Side-chain replacements in a minibinder against an S24/S26 peptidase domain

A binder at this site had to find hydrogen-bond partners for exposed strand backbone while accommodating nonpolar side chains and scattered charges. The target was a peptidase S24/S26A/S26B/S26C domain-containing protein from an Actinomycetes bacterium.

Target sequence: MTALTTIQIIGPSMEPCLRNNDVWVAKPGKVAHPGQIIVFREPGRPELLSVKRIDRATTDGWWVVADNPVGAIDSEQFGAVPFDAVVARLLFRIRPLFRRS

Starting binder sequence: DDWPNDGWTPSPDLIAELLALARESGPYTEEQRRAVEEARRRDPGDTYAERYPFLESSPRYRRVIRKVRRARRRWLRRRRQ

This is the structural model for those sequences.
Amino acid sequence: MTALTTIQIIGPSMEPCLRNNDVWVAKPGKVAHPGQIIVFREPGRPELLSVKRIDRATTDGWWVVADNPVGAIDSEQFGAVPFDAVVARLLFRIRPLFRRS
Amino acid sequence: DDWPNDGWTPSPDLIAELLALARESGPYTEEQRRAVEEARRRDPGDTYAERYPFLESSPRYRRVIRKVRRARRRWLRRRRQ
């Protein structure tokens, strides 16, 4: 049985899908696909985990984008995310239980 | 891949069990928490994650995860019909 983990979301750049303080269950591992939201290691800071959506694969890794692009930092600024830098992919939200638009 | 991106979400009751389980854990490490705090000061408009592992050794964790996987398998069977 493969383990699952819990991720708390901190910040606004993945709105409206992810909002600050959302809690999600995620699947640990390096397997990911375009369209999925991944948690990945910030280069040079292995303790820092960033969150973005995979737009596409490139030869150097995943090209990632923010769902809320205003003021966001994504692959336009830092380039492709190495495939080995992926830590987990998000599965489903558990907090808040309900969300109104 | 045993968990493809298929849009499934557990029932509210099962979500409540998962959330109760998650409340028993804290941040994965203090280094992770400090790194997020510093990153928020540097780039406040970006989005970061704090990892909170489930208590994987507990019988409660194992029971809840079995419920999650069973519910998802039932949902997948309905989609194939």
């Amino acid at each position: 049985m493969t383990a699952l983990t819990t991720i708390q979301i901190i910040g606004p750049s993945m709105e409206p899908c992810l909002r600050n303080n959302d809690v999600w269950v995620a699947k640990p591992g390096k397997v990911a696909h375009p369209g999925q939201i991944i948690v990945f290691r910030e280069p040079g800071r292995p303790e820092l985990l960033s969150v973005k959506r995979i737009d596409r694969a490139t030869t150097d890794g995943w090209w990632v984008v923010a769902d809320n692009p205003v003021g966001a930092i994504d692959s336009e600024q830092f380039g492709a995310v190495p495939f080995d830098a992926v830590v987990a992919r998000l599965l489903f939200r558990i907090r808040p239980l309900f969300r109104r638009s | 891949d045993d968990w493809p991106n298929d849009g499934w979400t557990p029932s509210p009751d099962l979500i409540a069990e998962l959330l109760a389980l998650a409340r028993e854990s804290g941040p994965y490490t203090e280094e992770q928490r400090r790194a997020v705090e510093e990153a928020r000061r540097r780039d406040p408009g970006d989005t970061y994650a704090e990892r909170y592992p489930f208590l994987e050794s507990s019988p409660r964790y194992r029971r809840v995860i079995r419920k999650v996987r069973r519910a998802r398998r039932r949902w997948l069977r309905r989609r194939r019909q």

All structures and binding effects were computed with a model, not measured. The 81-residue binder laid its single strand along the target's strands, with three helices and their loops supplying further contacts. Each mutant was built from, and compared with, the best design so far.

The first mutant combined I15V and Y48D. In helix 1, I15 lay against target I94 and L97, while Y48 in the strand touched target L48. The mutant ranked worse. V15 kept both partners, and D48 traded the L48 contact for others, including a salt bridge to target K52. Lost nonpolar contact may have outweighed the new charge pair.

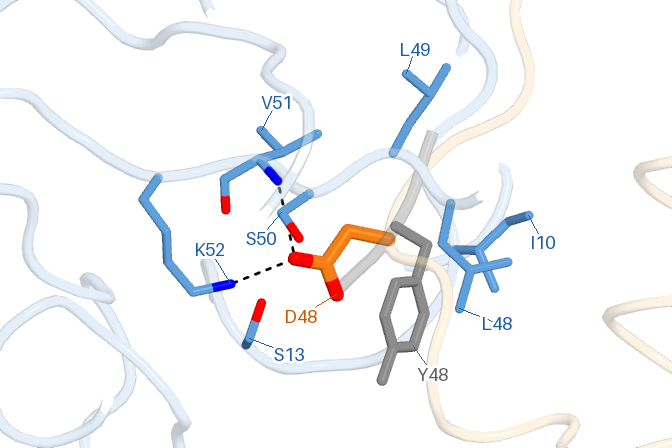
Y48D near target L48, V51 and K52, with the old side chain gray, the new one orange and target residues blue. Here and below, any dashes link polar atoms that lie close in one sampled model; the text goes by what most predictions agree on, which may be fewer bonds.

Y48R and R51W altered the strand, where Y48 met target L48 and R51 met target I7. This pair also ranked worse than the start. R48 formed a salt bridge with target E42, and W51 spread across target T5, I7, L49 and V87, among others. The added contacts did not explain the decline.

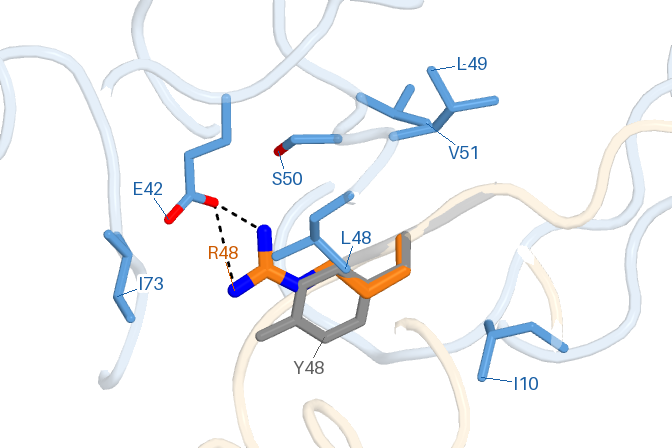
Y48R with target I10, E42 and L48.

E50V replaced a strand residue touching target I10, and F54L a loop residue touching target L4 and T5. The ranking stayed about level, and neither was kept. V50 retained its backbone pairing with target Q8, but both side chains lost their partners. New contacts from binder Y52 and L55 may have compensated.

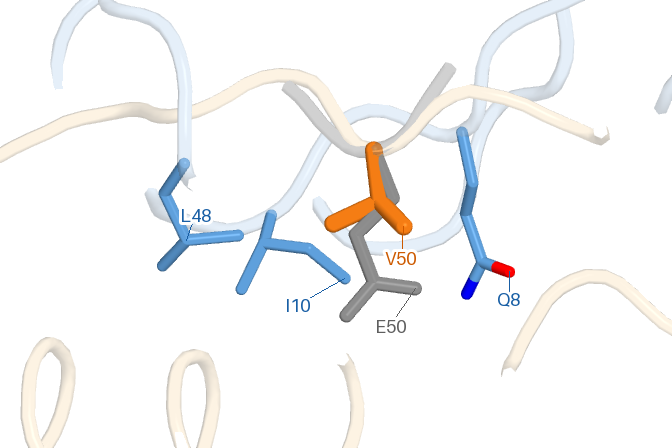
E50V with target Q8, I10 and L48.

E31A removed a helix 2 carboxylate close to target E47, and R51M replaced the arginine beside target I7. Together they ranked better and were carried forward. A31 still touched E47 without the like-charge pairing, and M51 lay against target T5, I7 and L49. Either relief of repulsion or a flexible, uncharged chain in a largely nonpolar patch could have been responsible.

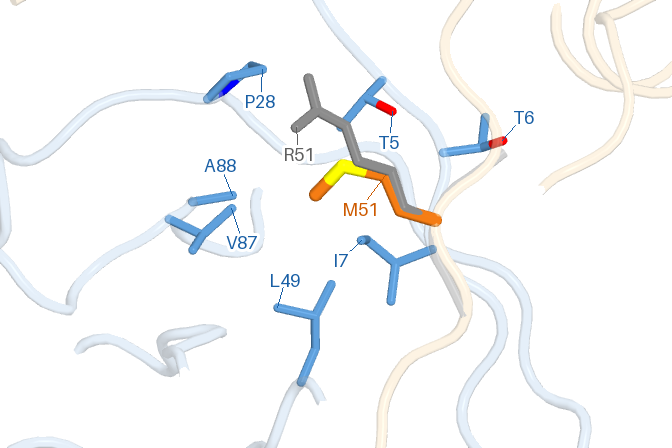
R51M among target T5, I7, L49 and V87.

The next mutant carried P10E, L18K, D46E and R69L. Loop residue P10 and helix 1 residue L18 covered target F92, and L18 also met I94. Loop residue D46 bonded to target S13 and K52, and R69 in helix 3 touched target M1. The result ranked far worse, and the pose shifted. E10 and K18 left the target, E46 kept K52 but lost S13, and L69 moved to F92. Placing charges at a hydrophobic patch was a plausible cause.

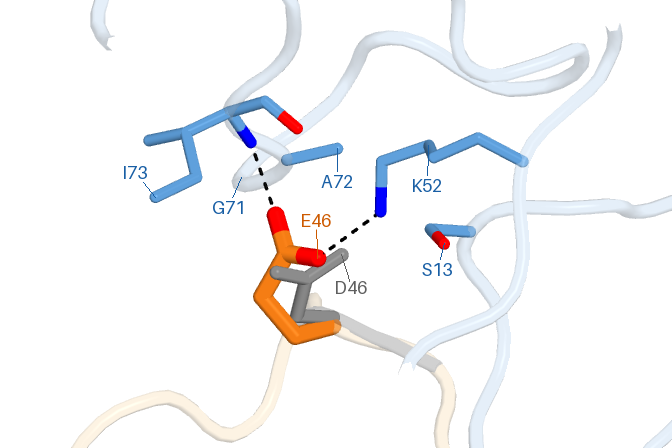
D46E with target S13, K52 and I73.

P53M changed a strand proline that grazed target T5, and Y61E a helix 3 tyrosine hydrogen-bonded to the backbone of target L4. These ranked worse than the best design so far. M53 gained little contact and E61 held none, while binder D1 lost its salt bridge to target R89. Loss of these peripheral attachments may have contributed.

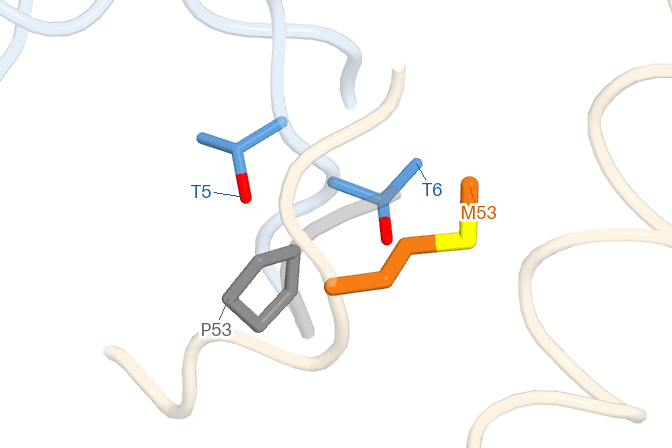
P53M beside target T5 and T6.

A22R lengthened a helix 1 side chain that scarcely reached target T6 and I94. This single replacement ranked better and was retained. R22 hydrogen-bonded to target T6 and Q8 and lay against V23. Reaching the polar side chains on that strand apparently outweighed the like charge of nearby target R95.

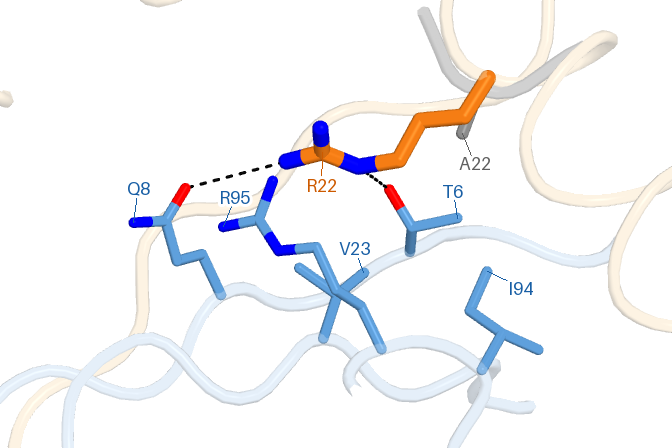
A22R with target T6, Q8, V23 and R95.

P12I and P53A removed two prolines, one in helix 1 against target L97 and F98, the other at the fringe of target T5. The mutant ranked far worse. The model could not place it reliably, so its contacts were unknown. Proline restricts the backbone, and either replacement might have loosened the bound shape.

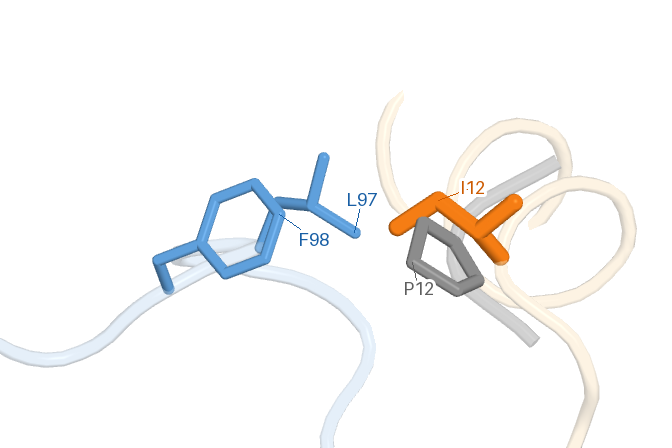
P12I near target L97 and F98, with the mutant laid onto the earlier design's pose.

A49K, M51N and Y52F changed the strand, and E56D the following loop. A49 had touched target V39, M51 target T5, I7 and L49, and E56 target A3, while Y52 paired with the backbone of target T6. This set, too, ranked far worse. K49 lay among target I7, V39 and L49, the other three made only glancing contact, and the pairing at position 52 disappeared. Polar groups on a nonpolar face probably disturbed the strand.

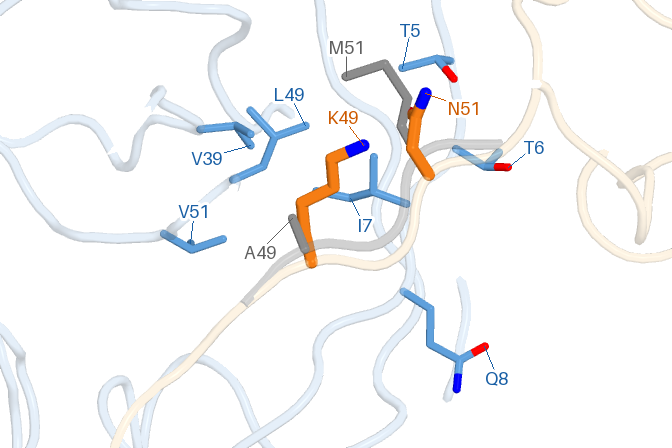
A49K and M51N with target I7, V39 and L49.

W3F, N5D, W8F and P27L all fell in loops. W3 touched target L4, K27, L91 and F92, N5 and W8 brushed target Q36 and F92 respectively, and P27 had no lasting partner. The ranking hardly moved, and the set was dropped. F3 kept L91 and the backbone bond to target R89, D5 and F8 settled against their partners, and L27 stayed clear. Small gains and losses may have cancelled.

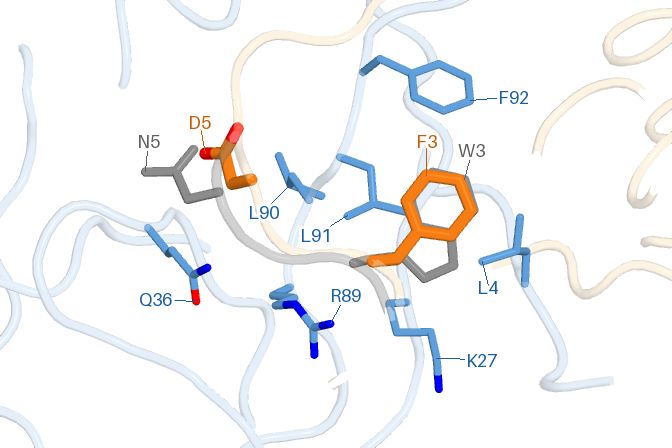
W3F and N5D with target Q36, R89, L91 and F92.

L18W enlarged the helix 1 leucine resting on target F92 and I94. On its own, it ranked far worse. W18 left F92, reached target L4 and V25, and hydrogen-bonded to target T6, while binder R22 and Y52 each lost a bond to T6. The indole was probably too bulky and disrupted its neighbours.

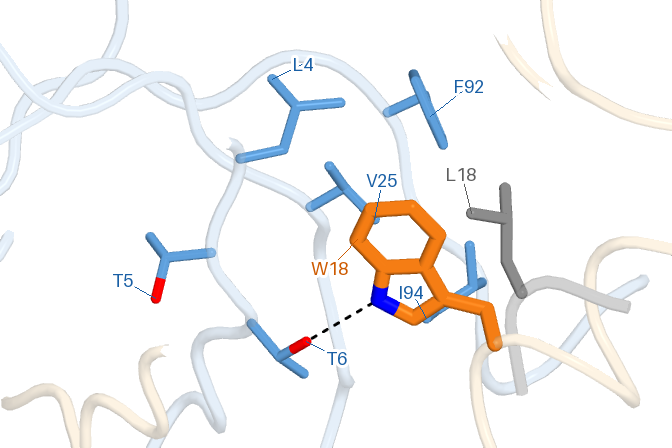
L18W with target T6, V25, F92 and I94.

E50L and Y52I placed aliphatic side chains on the strand, where E50 touched target I10 and both backbones paired with the target, at Q8 and T6 respectively. Ranking better, this mutant became the best design so far. Both pairings survived, L50 lay against I10, and binder M51 reached target V87, although some hydrogen bonds elsewhere were lost. Leucine may have suited I10 by being nonpolar and longer than valine, and isoleucine favors strand geometry, but their effects were not separated.

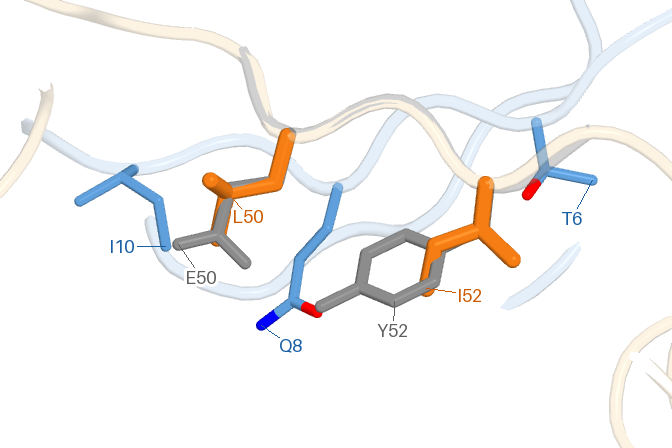
E50L and Y52I with target T6, Q8 and I10.

G7D, I15A, S25A and A39G came next. Loop residue G7 and helix 1 residue S25 had no stable partners, I15 met target I94 and L97, and A39 in helix 2 met target L48. The combination ranked better and was adopted. D7 and A25 remained clear of the target, A15 kept both partners, and G39 only grazed target R45. Binder T9 and P10 gained target L97, and P12 gained F98. A smaller residue 15 may have let this region settle closer, though no replacement was tested alone.

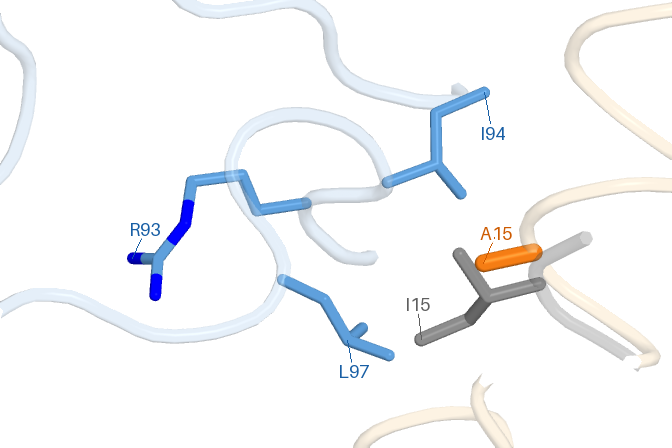
I15A beside target I94 and L97.

L18I changed only the branching of the side chain against target F92 and I94. It ranked worse. I18 kept both partners, but binder P12 lost target F98 and binder F54 lost target V25. As with tryptophan, the result suggested that this position depended on leucine's shape as well as its hydrophobicity.

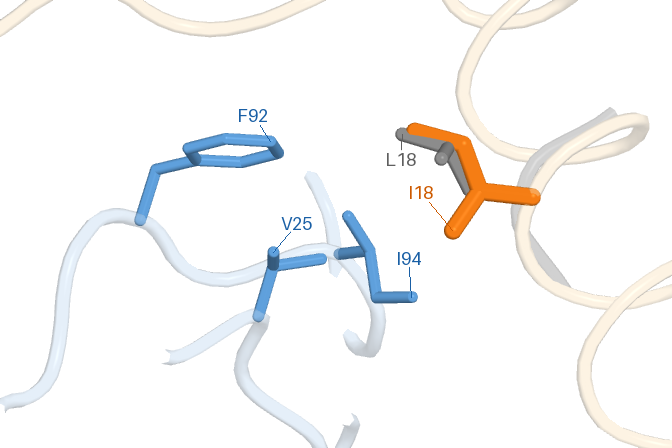
L18I with target V25, F92 and I94.

P10D replaced the loop proline on target F92 and L97, and A49V the strand alanine facing target I7 and V39. The pair ranked far worse. V49 added contacts with target L49 and V51, whereas D10 came away from the target, and binder T9 and P12 lost L97 and F98 respectively. A carboxylate probably suited that patch poorly, though crowding by valine could not be excluded.

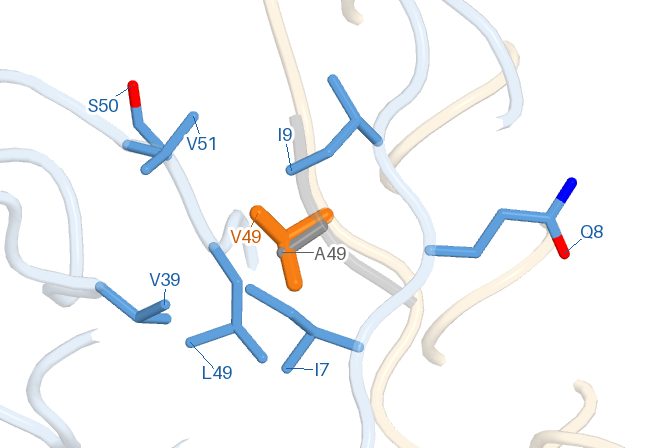
A49V among target I7, V39, L49 and V51.

L18P replaced the leucine on target F92 and I94, and P53V the proline skirting target L4, T5 and T6. Relative to the best design so far, they ranked far worse. V53 gained hydrogen bonds to T5 and T6 through its backbone, but P18 lost the target, and binder T9 and P12 slipped off target L97. Proline likely both distorted helix 1 and vacated leucine's space.

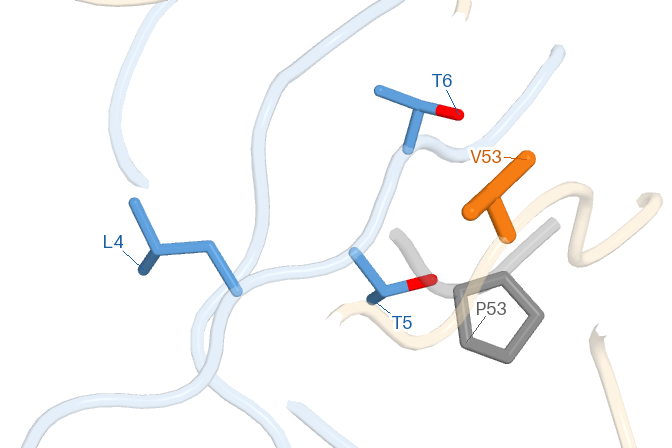
P53V with target L4, T5 and T6.

Y28E changed a loop tyrosine hydrogen-bonded to target Q8, and A35G a helix 2 alanine touching target E47 and L48. The mutant ranked about the same and was not kept. E28 lost contact and G35 only skimmed L48, while binder L50 gained Q8. The original contacts appeared dispensable or readily offset.

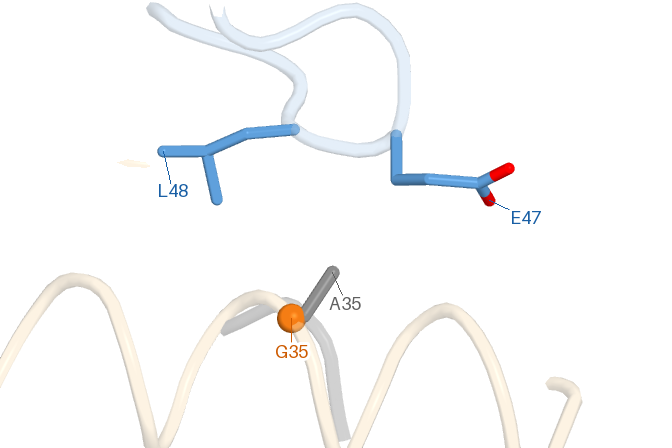
A35G near target E47 and L48.

P10K replaced only the loop proline lying on target F92 and L97. The lysine version ranked worse. K10 touched target F98 instead, binder T9 lost L97, and binder W3 lost its backbone bond to target R89. Consistent with the two acidic replacements, this suggested that a compact, rigid, nonpolar ring helped seat the loop.

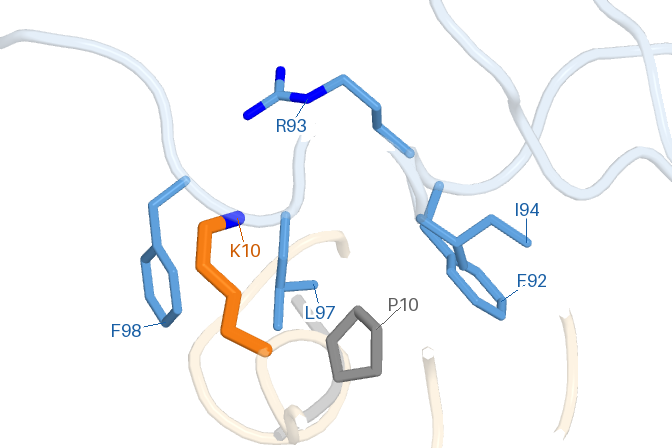
P10K with target F92, L97 and F98.

The overall best design carried G7D, I15A, A22R, S25A, E31A, A39G, E50L, R51M and Y52I. It ranked far better than the start, and its predicted interface was confident.

Final binder sequence: DDWPNDDWTPSPDLAAELLALRREAGPYTEAQRRAVEEGRRRDPGDTYALMIPFLESSPRYRRVIRKVRRARRRWLRRRRQ

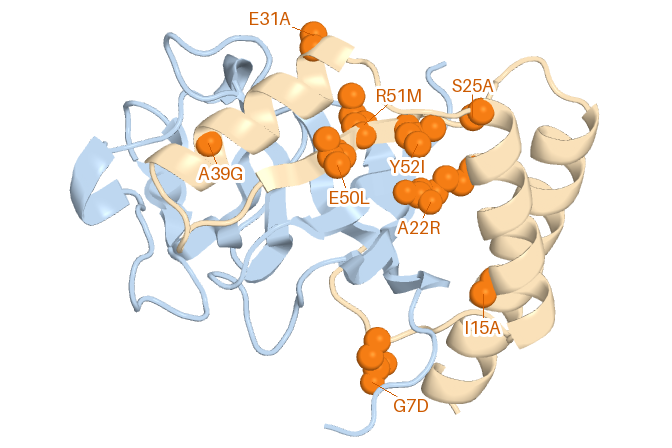
The whole final complex, with the target pale blue, the binder pale orange and side chains that differ from the start as orange spheres.

Overall, the predictions favored a binder strand at positions 47 to 52, paired with target T6, Q8, I10, L49 and V51 and lined with mostly nonpolar side chains. The best design had tyrosine at 48, alanine at 49, leucine at 50, methionine at 51 and isoleucine at 52, with D46 and T47 retaining polar bonds around target S13 and K52. On the hydrophobic patch of target F92, I94, L97 and F98, the predictions favored proline at binder position 10 and leucine at 18, and accommodated alanine at 15. Arginine at 22 suited target T6 and Q8.

The clearest things to avoid were lysine at binder position 10 and a bulkier or differently branched residue at 18. Evidence from combined replacements also argued, less firmly, against acids at 10, charges at 48 or 49, an acid beside target E47, and removal of the binder prolines at 12 and 53. Additional contacts alone did not reliably improve predicted binding.